# Reading the interface of a minibinder and a CZB domain

The surface in question is a long helical face of a CZB domain-containing protein from Campylobacter sputorum, where nonpolar side chains lie among charged ones. A 90-residue minibinder covers it, mainly with its first two helices.

Target sequence: MEIMYKIFITLVKLDHVLFKVGGYGEILSENLNQLSDHLHCRLGKWACTNGKENFGDTKAFRKIETPHKMVHELINKSIKDFSNSENKSQIINNFKEAEKHTIELFNIFDEMLEEKNSKK

Starting binder: SEEEEEEYAERLDRIMDEELAEIFDELFDILEEEEDEEEAEEYADLLAQMLVERFRTASHRARAERILERLAREGRAAGFLERYERLANQ

Here is the predicted structure of the unmutated complex.
Amino acid sequence: MEIMYKIFITLVKLDHVLFKVGGYGEILSENLNQLSDHLHCRLGKWACTNGKENFGDTKAFRKIETPHKMVHELINKSIKDFSNSENKSQIINNFKEAEKHTIELFNIFDEMLEEKNSKK
Amino acid sequence: SEEEEEEYAERLDRIMDEELAEIFDELFDILEEEEDEEEAEEYADLLAQMLVERFRTASHRARAERILERLAREGRAAGFLERYERLANQ
Repeated sequence: MEIMYKIFITLVKLDHVLFKVGGYGEILSENLNQLSDHLHCRLGKWACTNGKENFGDTKAFRKIETPHKMVHELINKSIKDFSNSENKSQIINNFKEAEKHTIELFNIFDEMLEEKNSKK
Repeated sequence: SEEEEEEYAERLDRIMDEELAEIFDELFDILEEEEDEEEAEEYADLLAQMLVERFRTASHRARAERILERLAREGRAAGFLERYERLANQ
């Protein structure tokens, strides 16, 4: 059971990175399709289902929403800004901000796992 | 400039590969925690199945294989790439 919690939390980190790969790929390929909001990606669906069931009793779980939402908004804004052919330096800054929120999010996932482990 | 955009695109791709490689390393560290060989094999199968599902597109699969090949050359997770490819071809 405990090893499975570690696997699932680490896969949630992976799901977040794959979302970023998808978003950056939209810009680099110039397809420019908007991506899902934070509630409808794999991480968001996990947070509403198995994530809530398994980790909803942790304080860290409640901290996930804000940095997660910020990453989605920054990437989708960057796609929109790129399609308008504006301000490439602002787009790069948005990517850098999305990476900062990703670091925060991964620290929250680590905290969440530690909190769950200490409760058992 | 166009040159700066191409350099950033390559840097960004490498950043994503590095983040994924670090996550794969973490997953392999977790698998190595399991001392029971039978359970470790079950966890490895489950993990490979979940990675196949997550990297289903051609470009995602190519990235996963590139990272797994690198890690195998570095001595990590011997046999996992073959497990991954076997399941991905089903």

Every structure and every verdict on binding here is computed, not measured. Each variant mutates the running best, which at first is the starting binder.

## Along the helical face

Phe24Ile with His60Ile: good idea or bad idea for binding?

Prediction: Neither, really; binding holds steady. Ile60 settles against target Leu18 and Val21, which histidine only grazed, while Ile24 gives up the ring's contact with target Leu14. The two effects may cancel, and the starting binder stays.

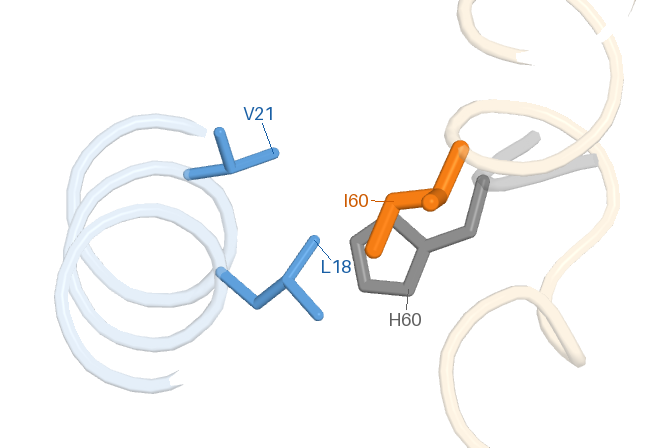
His60Ile beside target Leu18 and Val21, with the old side chain gray, the new one orange and target residues blue. Only one of the repeated predictions is pictured each time, with dashes for its possible hydrogen bonds; only those that persist from model to model count as bonds in the text.

Do Leu27Lys and Glu34Asp improve the fit to the target?

Prediction: No, binding worsens greatly. Binder Leu27 lay among target Ile7, Thr10 and Leu11, and binder Glu34 against target Ile3. The variant cannot be placed reliably, so its contacts are unknown, but burying a charge in that largely nonpolar patch is a plausible cost.

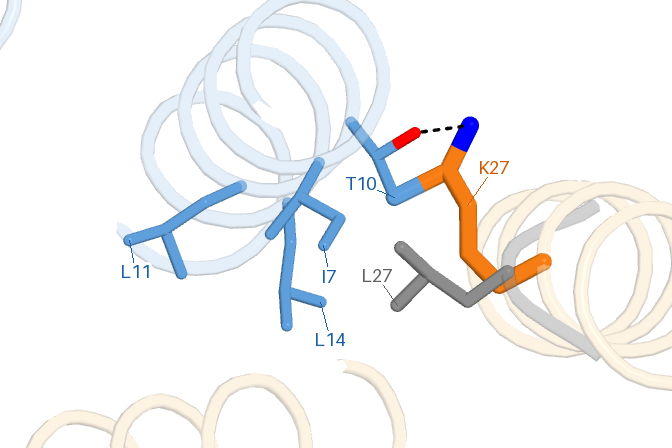
Leu27Lys with target Ile7, Thr10, Leu11 and Leu14.

What is the net effect of Tyr8Met with Glu26Leu?

Prediction: Essentially none. Met8 only brushes target Phe95, where tyrosine rested on both Ile92 and Phe95. Leu26 loses a salt bridge to target Lys13 but also removes a negative charge near target Asp110, perhaps an even trade.

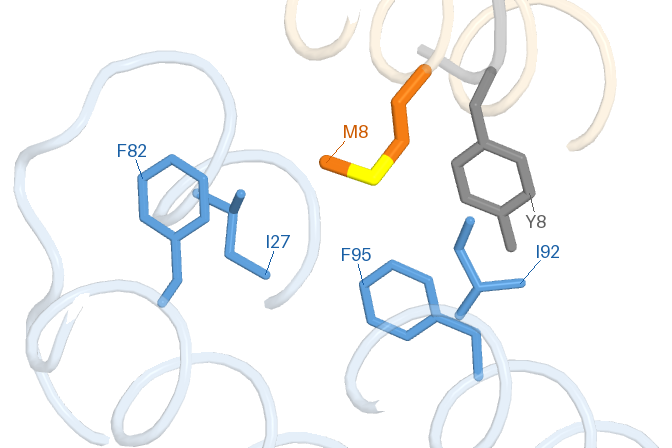
Tyr8Met with target Ile27, Phe82, Ile92 and Phe95.

Would Leu12Ile with Arg54Trp hold the target more firmly than the running best does?

Prediction: No, far less firmly. Trp54 still lies against target Asp15 but cannot form arginine's salt bridge, and binder Glu53 loses its bridge to target Arg42. Binder positions 8 and 12 both leave target Phe95, so either region could be responsible.

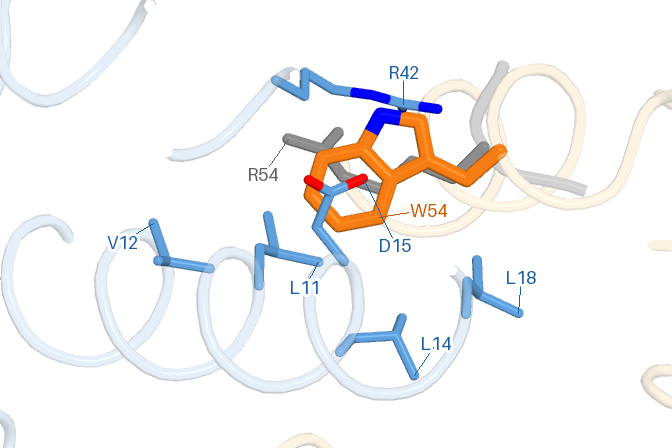
Arg54Trp with target Leu14, Asp15, Leu18 and Arg42.

Is Glu5Lys with Leu12Phe a good idea or a bad one?

Prediction: A bad one; binding drops. Binder position 5 switches salt-bridge partners, from target Lys88 to target Glu30. The bulkier Phe12 keeps target Tyr24 but exchanges Phe95 for Val21, and binder Tyr8 and Met16 each lose an aromatic partner, suggesting disturbed packing.

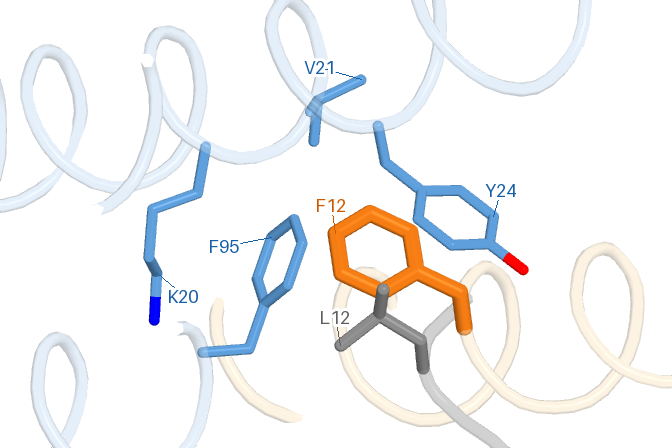
Leu12Phe with target Lys20, Val21, Tyr24 and Phe95.

## Around the middle of the first helix

Do Ile23Phe and Phe24Pro make the surfaces more complementary?

Prediction: No, binding worsens sharply. Phe23 reaches beyond target Lys13 and Leu14 to Thr10, Val17 and Phe106, while Pro24 loses target Leu14. Proline lacks the backbone hydrogen that a helix relies on, and that disruption may outweigh the added contacts.

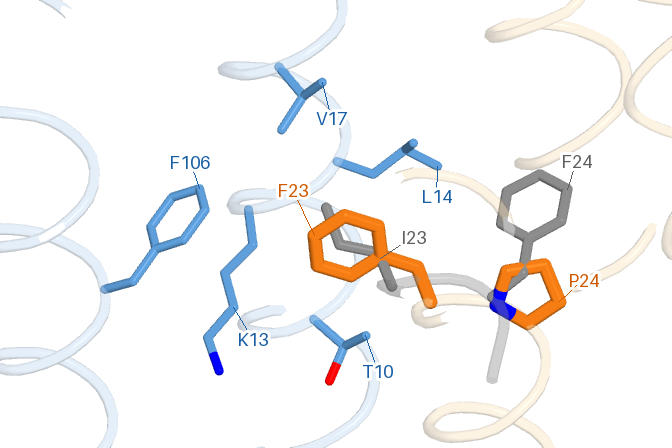
Ile23Phe and Phe24Pro with target Thr10, Lys13, Leu14, Val17 and Phe106.

What do Met16Leu and Glu19Gln do to binding on balance?

Prediction: They have no net effect. Leu16 covers target Lys20, Val21 and Tyr24 as methionine did. Gln19 hydrogen-bonds to target Lys20 and Glu99, replacing a salt bridge to the first and a likely repulsion from the second.

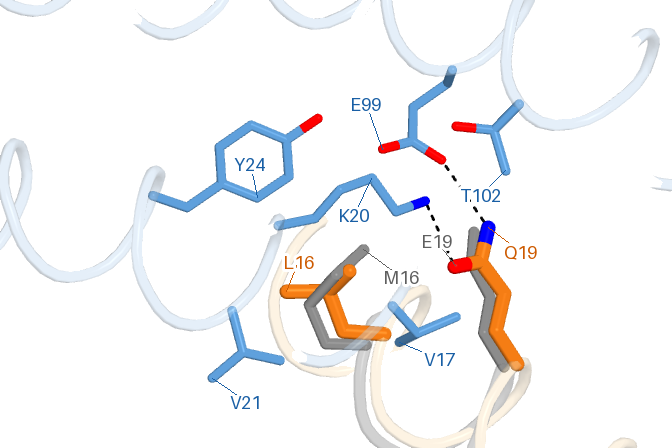
Met16Leu and Glu19Gln with target Val17, Lys20, Val21, Tyr24 and Glu99.

Do you expect a firmer grip from Glu26Ser with Tyr43Ser?

Prediction: No, it is about as firm. Ser43 no longer reaches target Ile3 and Met4, and Ser26 sheds both the bridge to target Lys13 and the like charge near target Asp110. The contacts alone do not explain why so much trimming is tolerated.

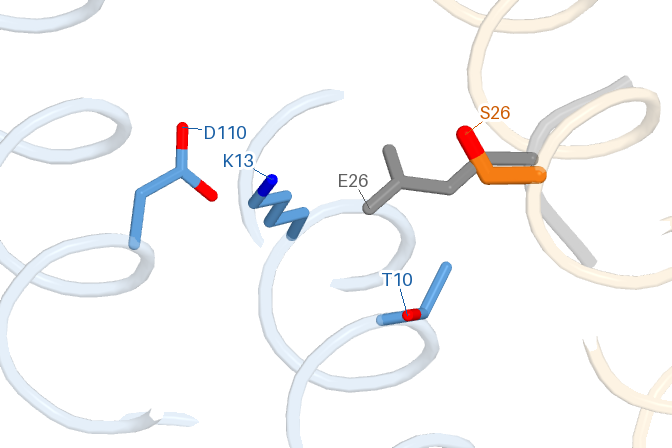
Glu26Ser with target Thr10, Lys13 and Asp110.

Glu19Gln with Ala77Pro: helpful or harmful?

Prediction: Neither; binding holds steady. Gln19 again trades its salt bridge for hydrogen bonds to target Lys20 and Glu99. Binder position 77 sits in a loop, where proline is often tolerated, and has no lasting target contact before or after.

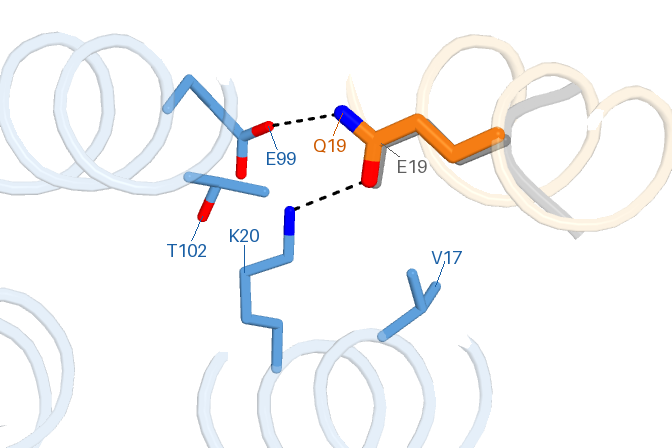
Glu19Gln with target Val17, Lys20, Glu99 and Thr102.

## Across both contact helices

Does the interface fit better with Met16Ile and Met50Ile?

Prediction: No, binding worsens. Ile16 keeps target Val21 but loses Lys20 and Tyr24, while Ile50 still meets target Leu11. Leucine preserved the contacts at position 16, so isoleucine's branching near the backbone may fit poorly, though position 50 could contribute.

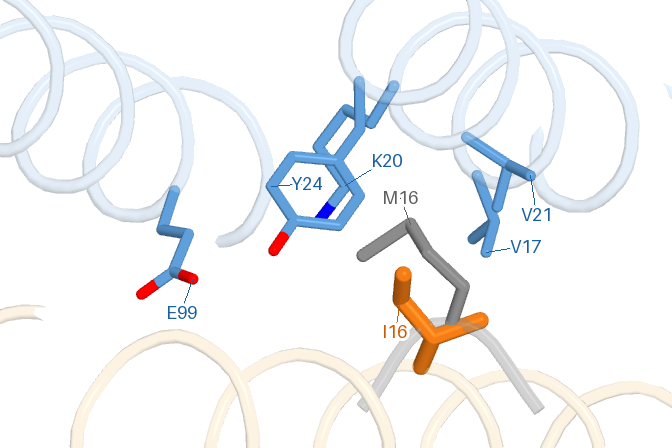
Met16Ile with target Lys20, Val21 and Tyr24.

Where does binding end up after Glu33Asp and Phe55Pro?

Prediction: At a net loss. The shorter Asp33 drops the salt bridge to target Lys6. Pro55 gives up the ring's hold on target Leu14 and Leu18, and may also strain the binder's second helix.

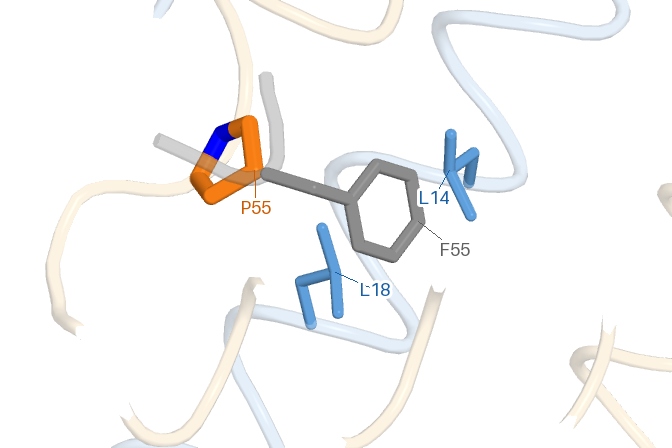
Phe55Pro with target Leu14 and Leu18.

Might Leu20Ile with Met50Glu leave the target more firmly bound?

Prediction: Yes, more firmly. Ile20 keeps target Val17 and adds Leu14, plausibly filling the nonpolar center better. Glu50 lies against target Leu11, as methionine did. Neither mutation can be credited alone, and both pass into the new running best.

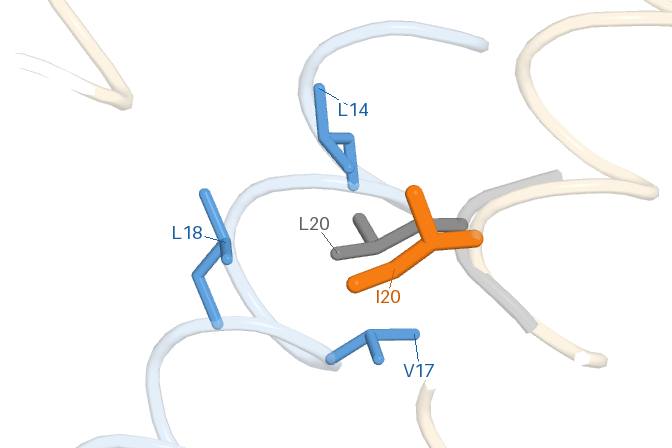
Leu20Ile with target Leu14, Val17 and Leu18.

Tyr8Arg with Glu34Gln: a good move or a bad one?

Prediction: A bad one; binding drops. In the running best, Tyr8 rests on target Ile92 and Lys96. Arginine loses both and brings a positive charge near target Lys88, a likely penalty. Gln34 keeps the contact with target Ile3.

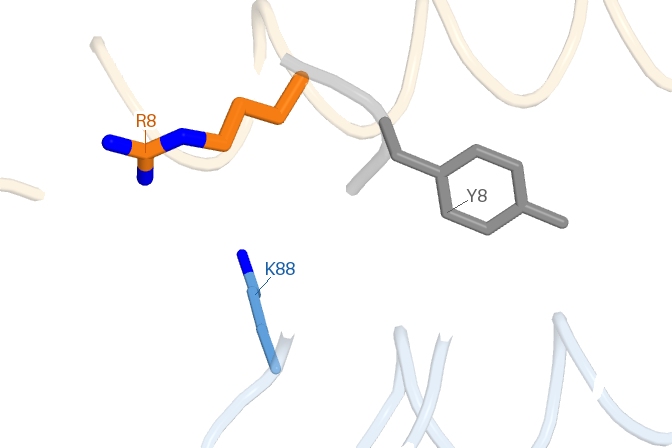
Tyr8Arg near target Lys88, with the old binder laid onto the new pose.

Is complementarity improved by Glu50Tyr and Phe55Arg?

Prediction: No, binding worsens. Tyr50 extends from target Leu11 to Leu14, Asp15 and Arg42, hydrogen-bonding to the aspartate. Arg55, however, leaves target Leu14 and Leu18. Losing that aromatic cover may cost more than the tyrosine supplies.

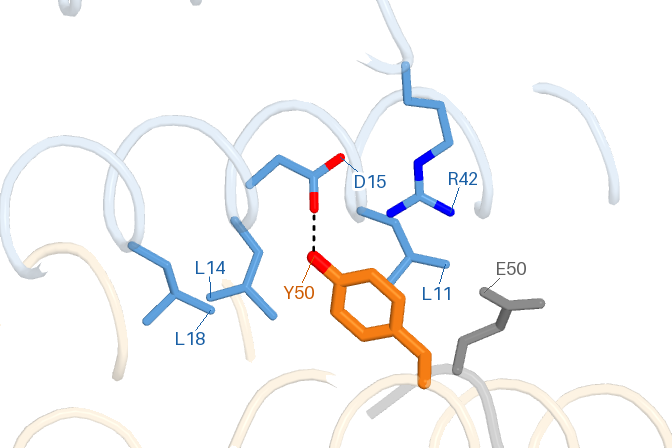
Glu50Tyr with target Leu11, Leu14, Asp15 and Arg42.

## Charged neighbors of the nonpolar strip

What is the overall result of Asp13Leu with Glu19Gln?

Prediction: A net gain in binding. Leu13 reaches target Tyr24, whereas aspartate had no stable partner. Gln19 hydrogen-bonds to target Lys20 and Glu99, removing a like-charge pairing with the latter. Earlier Gln19 variants were level, so any benefit from it may depend on context. Both mutations join the running best.

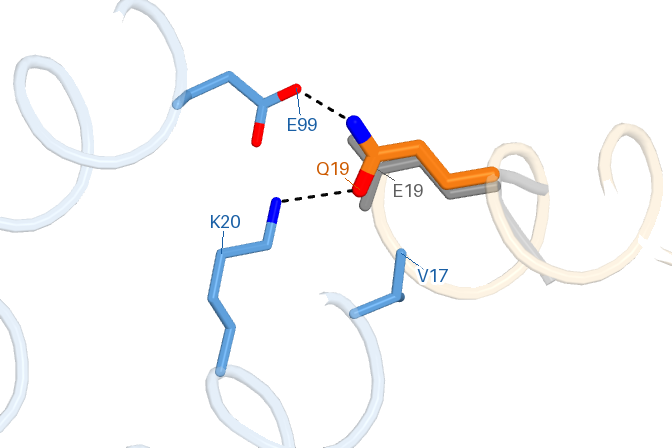
Glu19Gln with target Val17, Lys20 and Glu99.

Would you expect Phe24Met with Arg54Val to hold the target more tightly?

Prediction: No, about as tightly. Met24 leaves target Leu14 and Val54 picks it up. The bridge to target Asp15 disappears, while binder Glu50 replaces Glu53 as the salt-bridge partner of target Arg42. In this setting, binder Arg54 appears dispensable.

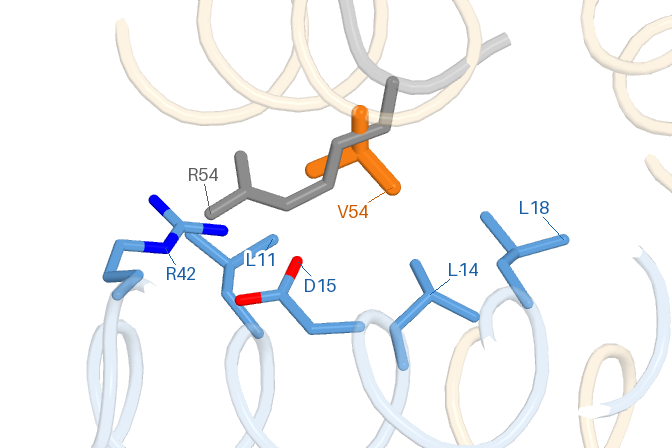
Arg54Val with target Leu11, Leu14, Asp15 and Arg42.

Leu13Asp with Glu50Gln: good or bad for binding?

Prediction: Neither, really; binding stays level. Restoring Asp13 loses target Tyr24, Gln50 keeps target Leu11, and binder Arg63 regains target Val21. This cautions against crediting Leu13 alone for the earlier gain. The running best keeps Leu13 and Glu50.

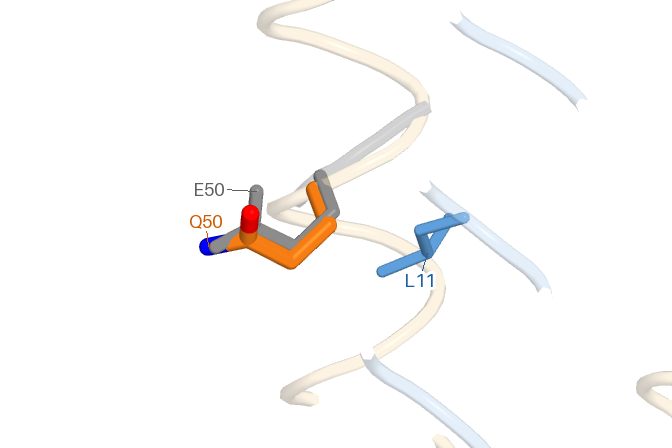
Glu50Gln with target Leu11.

Do Leu13Met and Phe55Tyr improve the match to the target?

Prediction: No, binding is about unchanged. Met13 keeps target Tyr24 and adds Val21. Tyr55 covers target Leu14 and Leu18 as phenylalanine did, suggesting that either ring serves.

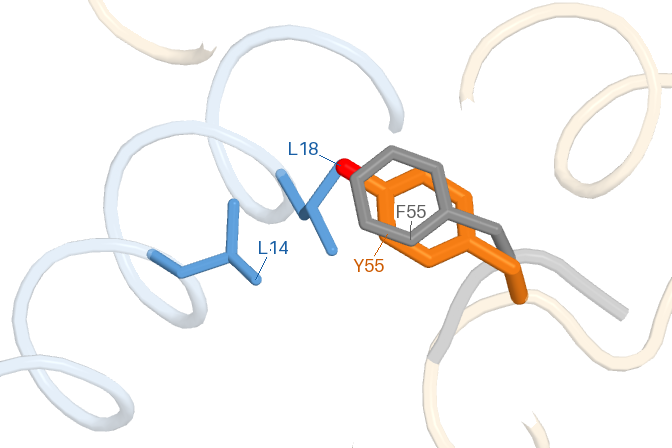
Phe55Tyr with target Leu14 and Leu18.

What is the net effect of giving the running best Gln19Glu and Arg54Trp?

Prediction: A net loss in binding. Glu19 recovers the bridge to target Lys20 along with the like charge near Glu99. Trp54 adds target Val12 but forfeits the bridge to Asp15, and binder Glu53 loses target Arg42. The Val54 variant tolerated losing those bridges while gaining another, so tryptophan's bulk, the lack of a replacement bridge or the restored charge may matter.

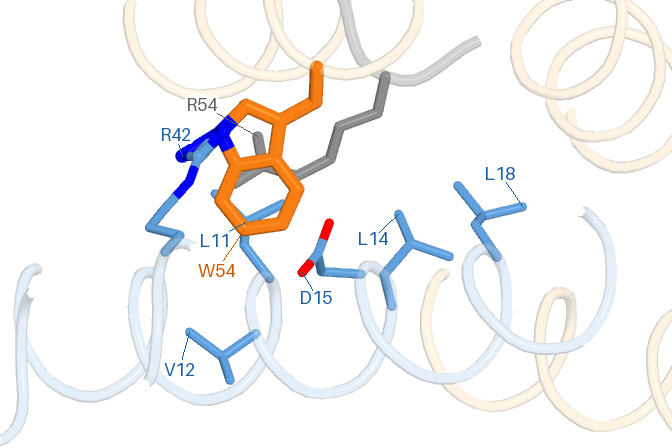
Arg54Trp with target Leu11, Val12, Asp15 and Arg42.

## The whole interface

The best design overall carries Asp13Leu, Glu19Gln, Leu20Ile and Met50Glu. It is predicted to bind far better than the start, with a confidently modeled interface.

Final binder: SEEEEEEYAERLLRIMDEQIAEIFDELFDILEEEEDEEEAEEYADLLAQELVERFRTASHRARAERILERLAREGRAAGFLERYERLANQ

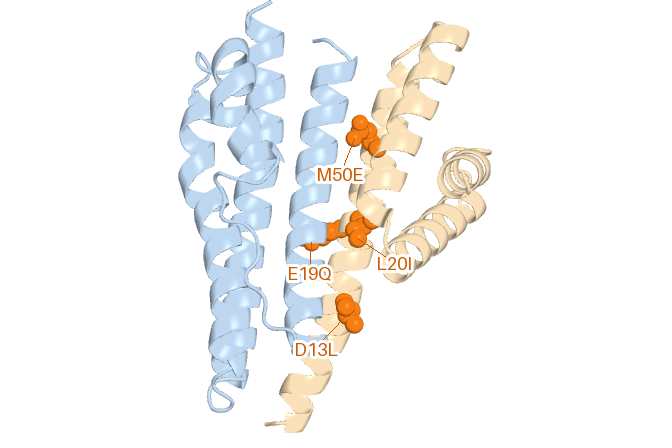
The final complex, with the target pale blue, the binder pale orange and side chains that differ from the start as orange spheres.

So what does this target want? The predictions favor nonpolar cover along its strip from Ile7 through Leu11, Leu14, Val17 and Val21 to Tyr24 and Phe95. On the binder, that means leucine at 12 and 27, methionine or leucine at 16, isoleucine at 20 and 23, and phenylalanine or tyrosine at 55. Leucine or methionine at 13 extends the cover, though it seems optional.

Beside the strip, the predictions favor a neutral hydrogen-bonding glutamine at binder position 19, between target Lys20 and Glu99, at least alongside the other retained mutations. Binder position 50 accepts glutamate or glutamine, and 54 accepts arginine or, in the setting tried, valine. Binder positions 26 and 43 appear more forgiving.

Because the mutations come in pairs, the warnings are inferences. The predictions disfavor proline in the contact helices, positive charge at binder positions 8, 27 and 55, isoleucine at 12 or 16, phenylalanine at 12, and tryptophan at 54. They favor keeping the helices and their nonpolar packing intact over adding contacts at the expense of either.